# Editing a helical minibinder against FliW

This site on the flagellar assembly factor FliW, from Bacillaceae, mixes aromatic and aliphatic side chains with loops rich in glutamate. A binder has to cover an uneven, oily surface while also accommodating the charges and exposed backbone around it. The binder here is a helical protein of 93 residues.

Target sequence: MHIETKYHGAISVPEADHKRFPNGLPGFETEKMFVLLPFADNTPYYILQSVKTPELAFVLVNPFLFFETYQFTLDDHTKQAMDVKAREELAVYTVVTLKEPFEETTVNLKAPIVINQRTGKARQMILEDQVYTTRQLLVERNEEASECSS

Starting binder: DRTIVEMIEELFEEFRRMRREFRESGRGHLFADADRFFERADEEFRRLIREARRAAREGDAGALLRVYRKAKRLYLLAQLYVAFLSNDDLRRQ

Computed backbone of the complex, before any changes:
């Protein structure tokens, strides 16, 4: 299947590689189909590209590379809807927001995207009962340097 | 086996290689801000290495791990920046 993309031009992606979001994403509820593309070779960054809307794409990263204690549980409804048989089937991503200056780049830890790698079923979750933020700095500021510069 | 300090020093060497390769690629001259980011990241890596060496002398394993995590995140952020600067379609956005 050929699709137009925001950052990769026109590409051919097998339908079996599509990620299905039955409820879309928050704010994009009619976007049901995405593909996961590498952002650049040999990096842990990806692009989640809408199949139908070329201008709609999100930069993703595996949050566990930055935040080793990051965790959450799936409720039973979500496990059933995504046909989860084992935790090992799940891949977890978080949306990156690029900023200027680049050190202000953030990741949304409150709303992870979970993909069942076996089935391609996917969902963006909202972690309401956790202390995670939507604007977590990828690299925390050096508060000691700020204090010393007074 | 490698110490945590040596692992941080290796990340800094990889960062310096990435910076050098980007500058020599012929694209580094396109973005004045790229030089500022790389300069700030270089200074932060040097600070983190000093902090790691101090923590190692004091036997503070918790501080060493925290510094290693900061260094790894800084390296990954630099990697993202180079990927962003190297993608013609993203730069046009």
């Amino acid at each position: 299947m050929h699709i137009e993309t925001k950052y990769h031009g026109a590409i051919s992606v097998p339908e079996a590689d599509h990620k299905r979001f039955p409820n879309g994403l928050p704010g994009f509820e009619t976007e049901k189909m995405f593909v996961l593309l590498p952002f650049a070779d040999n990096t842990p960054y990806y692009i989640l590209q809408s199949v139908k809307t070329p201008e709609l794409a999100f930069v993703l990263v595996n949050p566990f590379l930055f935040f080793e204690t990051y965790q959450f549980t799936l409720d039973d409804h979500t496990k059933q809807a995504m046909d989860v048989k084992a935790r090992e089937e799940l891949a977890v991503y978080t949306v990156v927001t690029l900023k200027e200056p680049f050190e202000e780049t953030t990741v949304n830890l409150k709303a992870p995207i979970v993909i069942n790698q076996r089935t391609g079923k996917a969902r963006q979750m909202i972690l309401e009962d956790q202390v995670y933020t939507t604007r977590q700095l990828l690299v925390e500021r050096n508060e000691e340097a700020s204090e010393c510069s007074s | 086996d490698r110490t945590i300090v040596e692992m941080i020093e290796e990340l800094f060497e990889e960062f310096r290689r990435m910076r050098r390769e980007f500058r020599e690629s012929g694209r580094g001259h396109l973005f004045a801000d790229a030089d500022r980011f790389f300069e700030r990241a270089d200074e932060e890596f040097r600070r983190l290495i000093r902090e790691a060496r101090r923590a190692a002398r004091e036997g503070d394993a918790g501080a060493l791990l925290r510094v290693y995590r900061k260094a790894k995140r800084l390296y990954l952020l630099a990697q993202l920046y180079v990927a962003f600067l190297s993608n013609d379609d993203l730069r046009r956005q």

Nothing is measured in the lab: the structures are predicted, and a model's score for the interface decides each outcome.

In the starting complex, binder helix 3 lays L76, L77, L80, Y81, F84 and L90 across the target's hydrophobic surface. Binder R69 forms a salt bridge with target E68, and R40, on helix 2, forms one with target E103. Every edit is in the binder. Each mutant is made from and compared with the reference, the best design so far, which is initially the starting binder.

## L80F/L90R

This mutant is predicted to diminish binding sharply. Binder L80, on helix 3, sits among target F39, Y45, L98 and F102; phenylalanine there reaches V59 but gives up F102. Farther along the helix, arginine loses the contacts L90 makes with target Y7 and F39. Either a poorly fitting ring or a charge facing aromatic surface could be responsible.

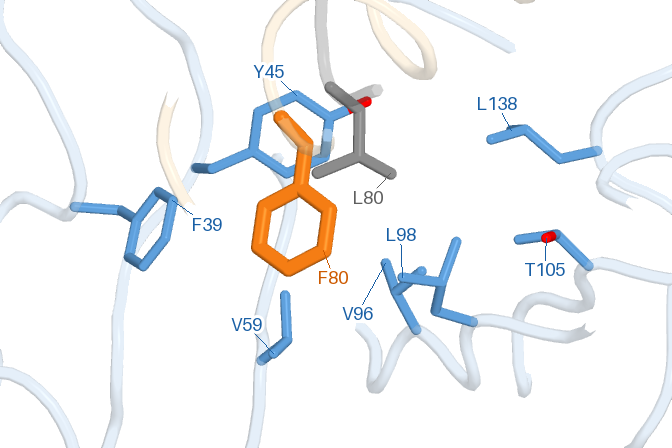
L80F near target F39, Y45, V59 and L98, with the old side chain gray, the new one orange and target residues blue. In every panel, a dashed line is a polar contact in that particular model; a bond that most other predictions lack is treated as absent in the text.

## L80E/N87F/Q93T

The mutant scores far below the reference. The model cannot place it on the target with confidence, so there are no new contacts to interpret. Binder N87 and Q93 originally only graze the region around target Y7, whereas L80 is surrounded by hydrophobic groups. The cost of burying a carboxylate there is a plausible cause.

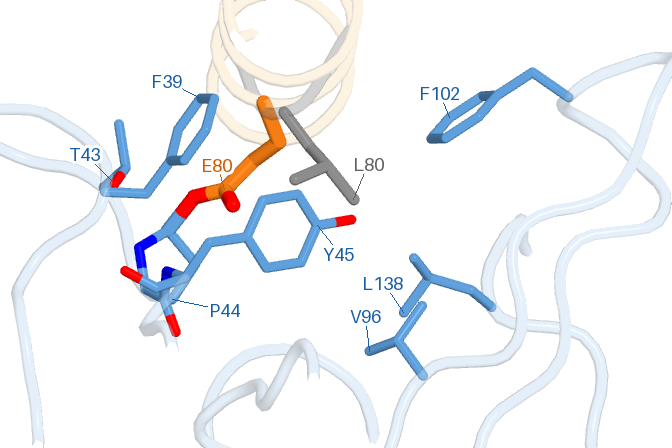
L80E with target F39, Y45, V96 and F102.

## L76G/L77I/L80G

Predicted affinity falls steeply. Binder G76 keeps the backbone hydrogen bond to target Y45 but loses leucine's contacts with P44 and F66, and G80 hardly reaches its neighbors. I77 trades target F102 for F66, and the binder shifts. Two glycines probably leave hydrophobic surface uncovered and may also loosen helix 3.

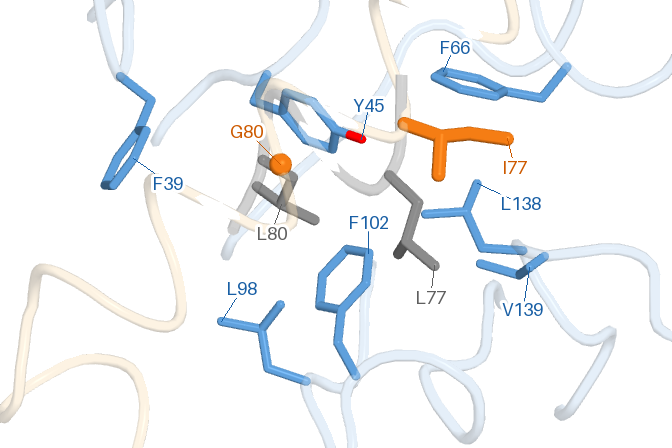
L77I and L80G with target Y45, F66, F102 and V139.

## R47V/R69E

By the model, this mutant is less likely to bind. Valine at 47, on binder helix 2, loses arginine's contact with target N142. Glutamate at 69, on helix 3, replaces the salt bridge to target E68 with a glancing approach between like charges. Lost charge pairing is a reasonable explanation, though R47V may contribute.

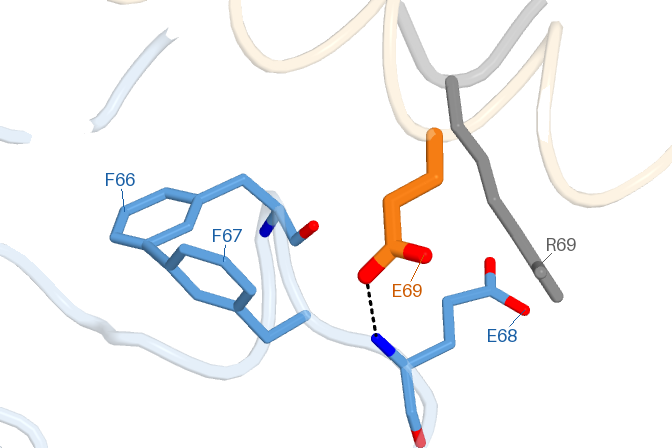
R69E with target F66, F67 and E68.

## L80I/Q93L

This pair is far inferior by the score. Binder I80 retains target F39, Y45 and L98 but loses F102, while L93, in the terminal loop, gains contact with target Y7 and L98. Isoleucine has leucine's volume but branches closer to the backbone, so shape may matter at 80 as much as hydrophobicity.

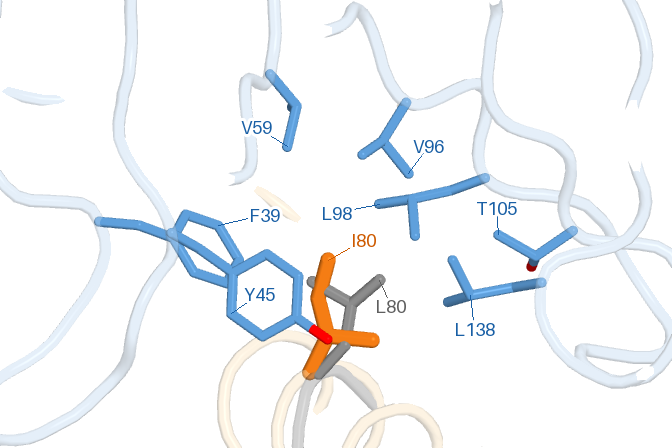
L80I with target F39, Y45, V59 and L98.

## E13R/E44R/L80G

The model makes this mutant much less likely to bind. Binder position 13, on helix 1, stays out of contact, and R44, on helix 2, gains a salt bridge to target E140. G80 loses nearly all of leucine's packing, and the binder moves. The new ion pair apparently cannot offset an emptied hydrophobic pocket.

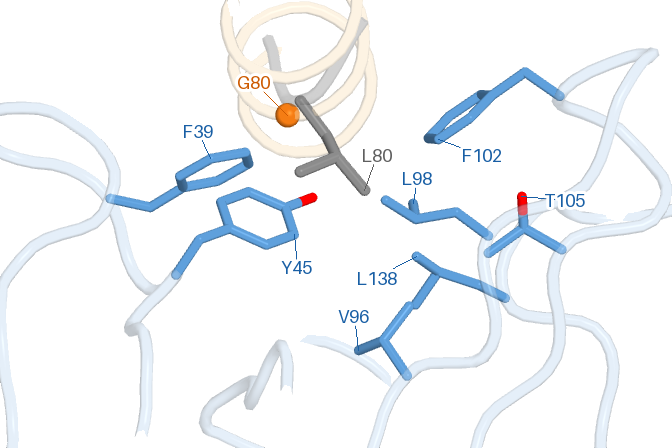
L80G with target F39, Y45, L98 and F102.

## D33R/L76M/A83I

These edits are predicted to boost binding. On binder helix 2, R33 removes an aspartate close to target E100 and rests against P101. On helix 3, M76 keeps leucine's contacts and extends to target L65, while I83 meets target F39 and A40 where alanine offers little. Some contacts lapse, including binder L80 with target F39.

Relieved repulsion and fuller hydrophobic coverage may both help, but their shares cannot be separated. All three edits are carried forward in the new reference.

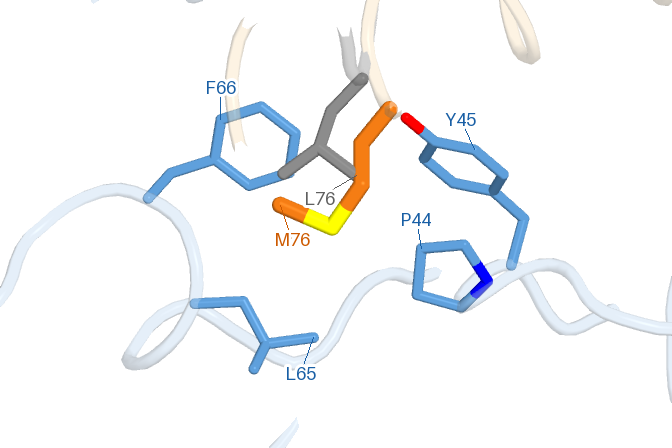
L76M with target P44, Y45, L65 and F66.

## R69I/L80F

Predicted affinity falls far below that of the new reference. Binder I69 loses the salt bridge to target E68. F80 keeps leucine's partners and adds target V59, V96 and L138, but binder Q79 loses its hydrogen bond to the target N42 backbone and I83 leaves target A40. The ring may fit only by displacing its neighbors, so extra contact need not mean better fit.

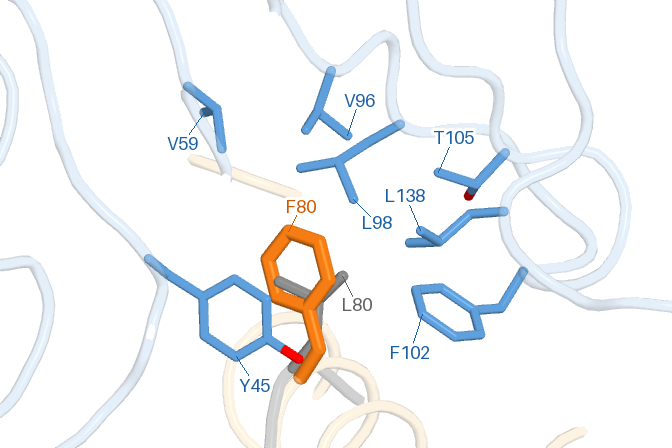
L80F with target Y45, V59, V96, L98, F102 and L138.

## R69Q/R73F

The mutant is markedly inferior by the score. Neutral Q69 only brushes target E68. One helical turn away, binder F73 keeps arginine's contact with target F66 but loses L65. The Q79 hydrogen bond also disappears. Losing the salt bridge again accompanies a decline, although removing either arginine could matter.

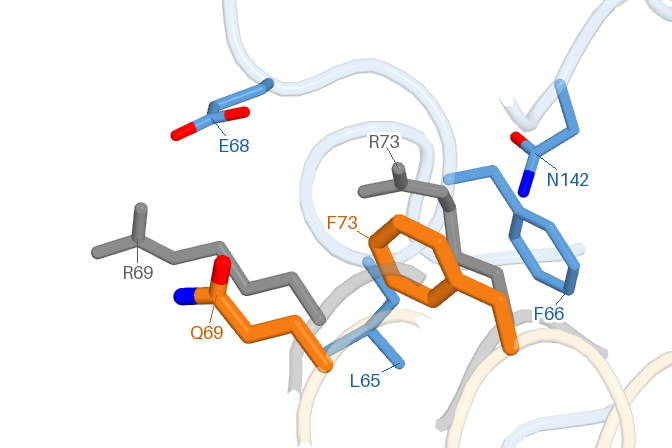
R73F and R69Q with target L65, F66 and E68.

## L77S/Q79W/F84Y

This combination scores below the reference. Binder S77 retains target L138 but loses F66 and V139. W79 spreads over target T43, P44 and Y45 at the expense of the hydrogen bond to N42, while Y84 meets L98 just as phenylalanine does. A small polar residue at 77 probably covers its oily surroundings poorly.

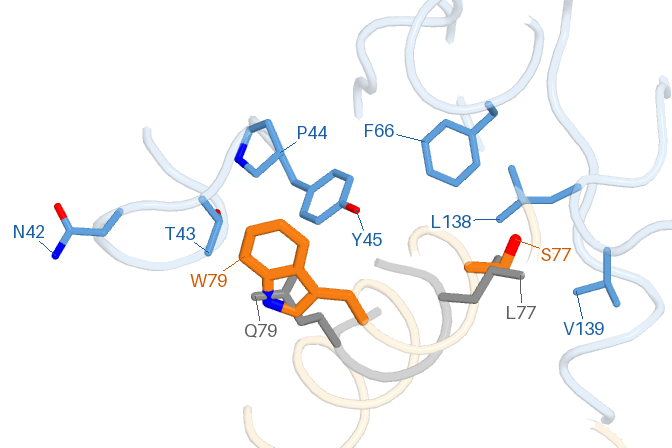
L77S and Q79W with target N42, T43, P44, F66, L138 and V139.

## L80V/L90F

The pair is predicted to diminish binding greatly. The shorter binder V80 loses target L98, while F90 adds V59 to leucine's contacts with Y7, F39 and L98. Binder Q79 and I83 also lose their hold on target N42 and A40. Valine may underfill its pocket, or the ring may disturb the helix's seating.

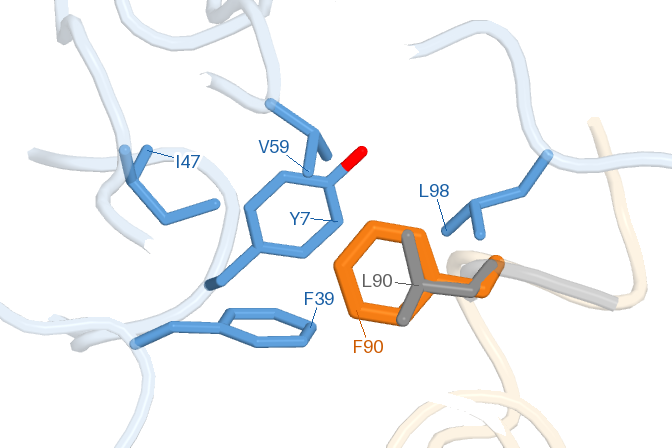
L90F with target Y7, F39, V59 and L98.

## R73N/F84H

By the model, this mutant is more likely to bind. Where binder R73 lies against target L65 and F66, asparagine keeps the F66 contact and hydrogen-bonds to the backbone of both F66 and L138. H84 retains target L98 and adds F102. The binder shifts, bringing its E44 and R47 into hydrogen bonds with target N142, though Q79 loses its bond to N42.

A short amide may suit position 73 because it can link two stretches of target backbone, but histidine could share the credit. Both edits join the reference.

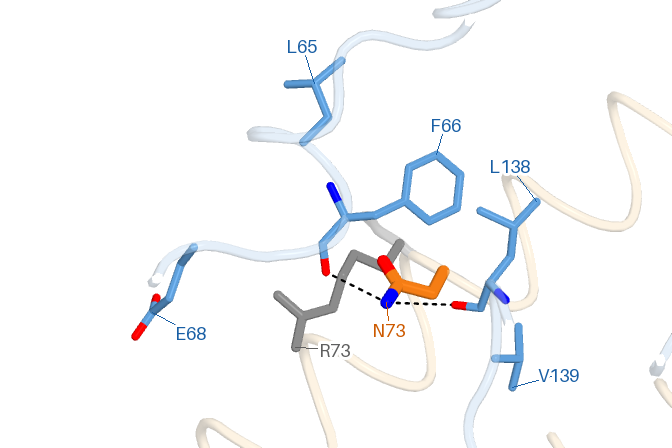
R73N with target L65, F66, L138 and V139.

## N73R/L77I

Predicted affinity falls sharply. Binder R73 keeps the bond to the target F66 backbone and gains a salt bridge to E140, but loses the bond to L138. I77 loses leucine's contact with target T105, and helix 2 no longer hydrogen-bonds to N142. The two edits may together undo the reference's close fit.

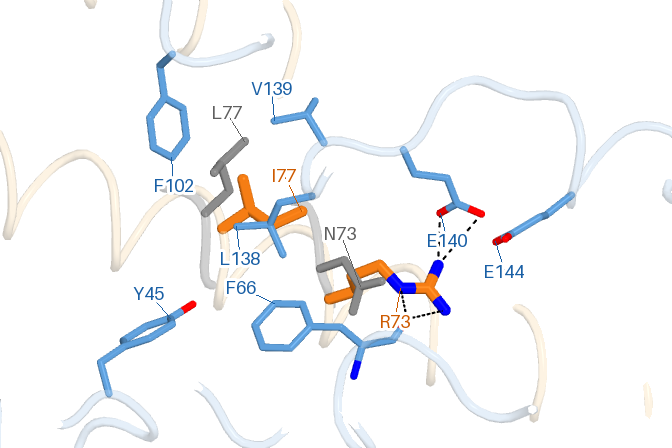
L77I and N73R with target F66, F102, L138, V139 and E140.

## N73R/M76G

The mutant scores well below the reference. Binder R73 again pairs with target E140, this time keeping the L138 backbone bond and losing the one to F66. G76 gives up methionine's packing against target P44, L65 and F66. The binder shifts and its R40 parts from target E103. Lost bulk at 76 and incomplete backbone bridging at 73 are both plausible causes.

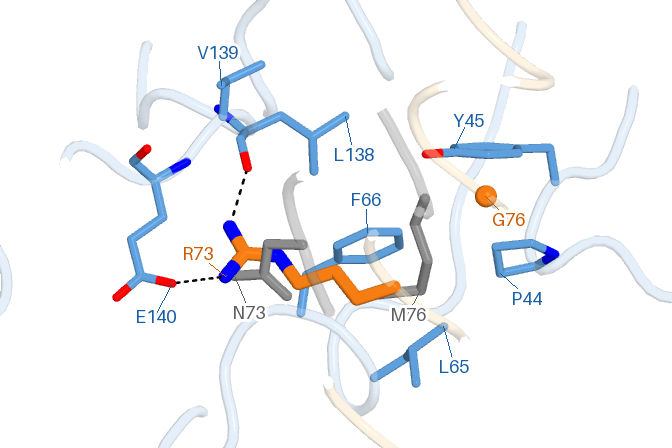
N73R and M76G with target P44, L65, F66, L138 and E140.

## E43R/R46E/L77I

This mutant is much less likely to bind, by the model. Binder positions 43 and 46, on helix 2, have no lasting target contact before or after. I77 exchanges target T105 for F66, and binder E44 and R47 lose their bonds to target N142. This points toward isoleucine's shape, although the charge swaps could affect helix 2 indirectly.

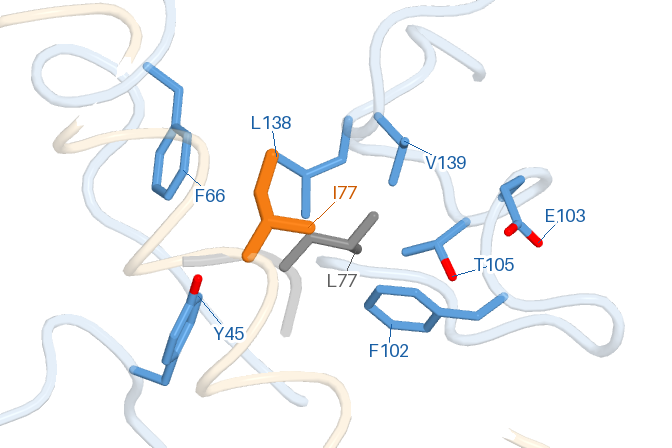
L77I with target F66, F102, T105, L138 and V139.

## L77M/N87R

These edits are predicted to diminish binding substantially. Binder M77 trades target T105 for E103. R87 extends asparagine's contact with target Y7 to F39 and hydrogen-bonds to the backbone of both. Elsewhere, binder K70 loses target V139 and E140, and binder E44 loses N142. The gains at one end of helix 3 may come at the other end's expense.

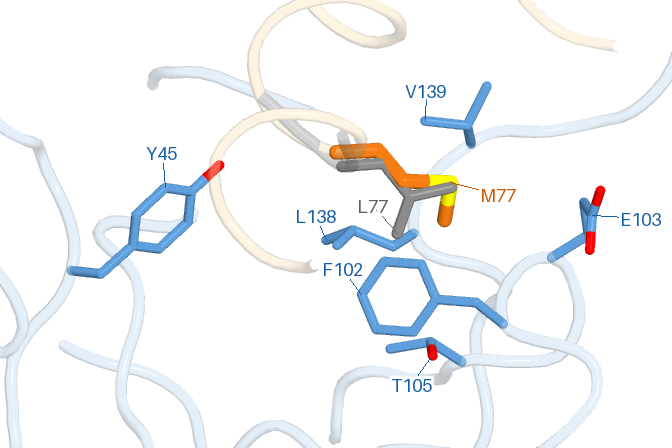
L77M with target F102, E103, T105, L138 and V139.

## L77I/N87I/D88V

The mutant is inferior by the score. Binder I77 again swaps target T105 for F66, I87 keeps the Y7 contact, and V88 stays clear of the target. Binder Q79 and H84 gain hydrogen bonds, but helix 2 loses both its contacts with target E103 and the E44 bond to N142. The contacts do not explain why this decline is milder than in the other L77I mutants.

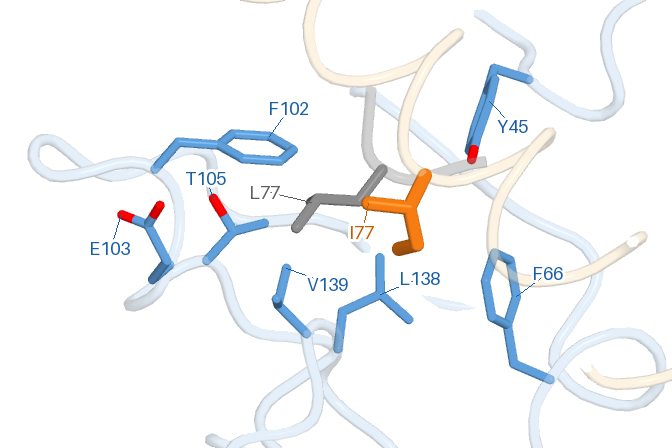
L77I with target F66, F102, T105, L138 and V139.

## The final design: D33R/R73N/L76M/A83I/F84H

The best design overall combines D33R/L76M/A83I with R73N/F84H. It scores above the starting binder, and its interface is predicted with confidence.

Final binder: DRTIVEMIEELFEEFRRMRREFRESGRGHLFARADRFFERADEEFRRLIREARRAAREGDAGALLRVYRKAKNLYMLAQLYVIHLSNDDLRRQ

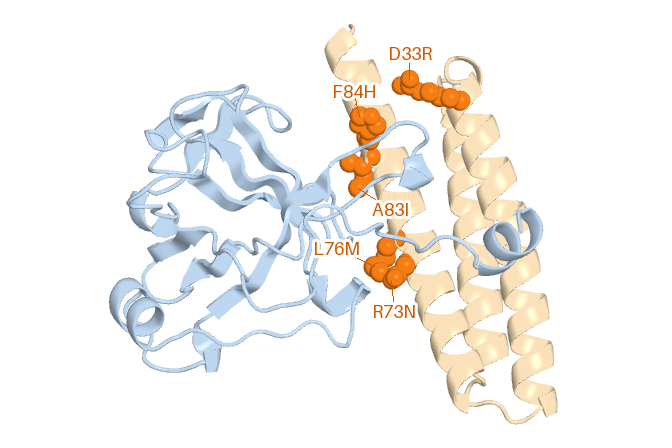
The whole final complex, with the target pale blue, the binder pale orange and side chains that differ from the start shown as orange spheres.

## What the predictions favor against FliW

No edit is tested alone, so these preferences are inferred from recurring patterns.

The predictions favor a closely fitted hydrophobic face on binder helix 3. Leucine at 80, among target F39, Y45, L98 and F102, is the clearest preference: every mutant with a smaller, beta-branched, aromatic or charged replacement scores far lower. Leucine is also favored at 77, against target F102, T105, L138 and V139, over isoleucine, methionine or serine. Methionine at 76 covers target P44, L65 and F66, isoleucine at 83 covers F39 and A40, and histidine at 84 meets L98 and F102. Binder F37 and Y81 add aromatic contact with target F102.

Around this face, the predictions favor well-placed polar groups: asparagine at binder 73 for the target F66 and L138 backbone, and arginine at binder 69 for target E68. The final model also pairs binder R40 with target E103 and binder R91 with target E55, while binder E44, R47 and K70 hydrogen-bond to target N142. Replacing the acid at binder 33 may help, although R33 is not among the final contacts.

The predictions argue against glycine at 76 or 80, any loss of positive charge at 69, and trading the fit of the two central leucines for extra contacts elsewhere. Mutants that gain a salt bridge or a larger aromatic surface while altering that core consistently score lower.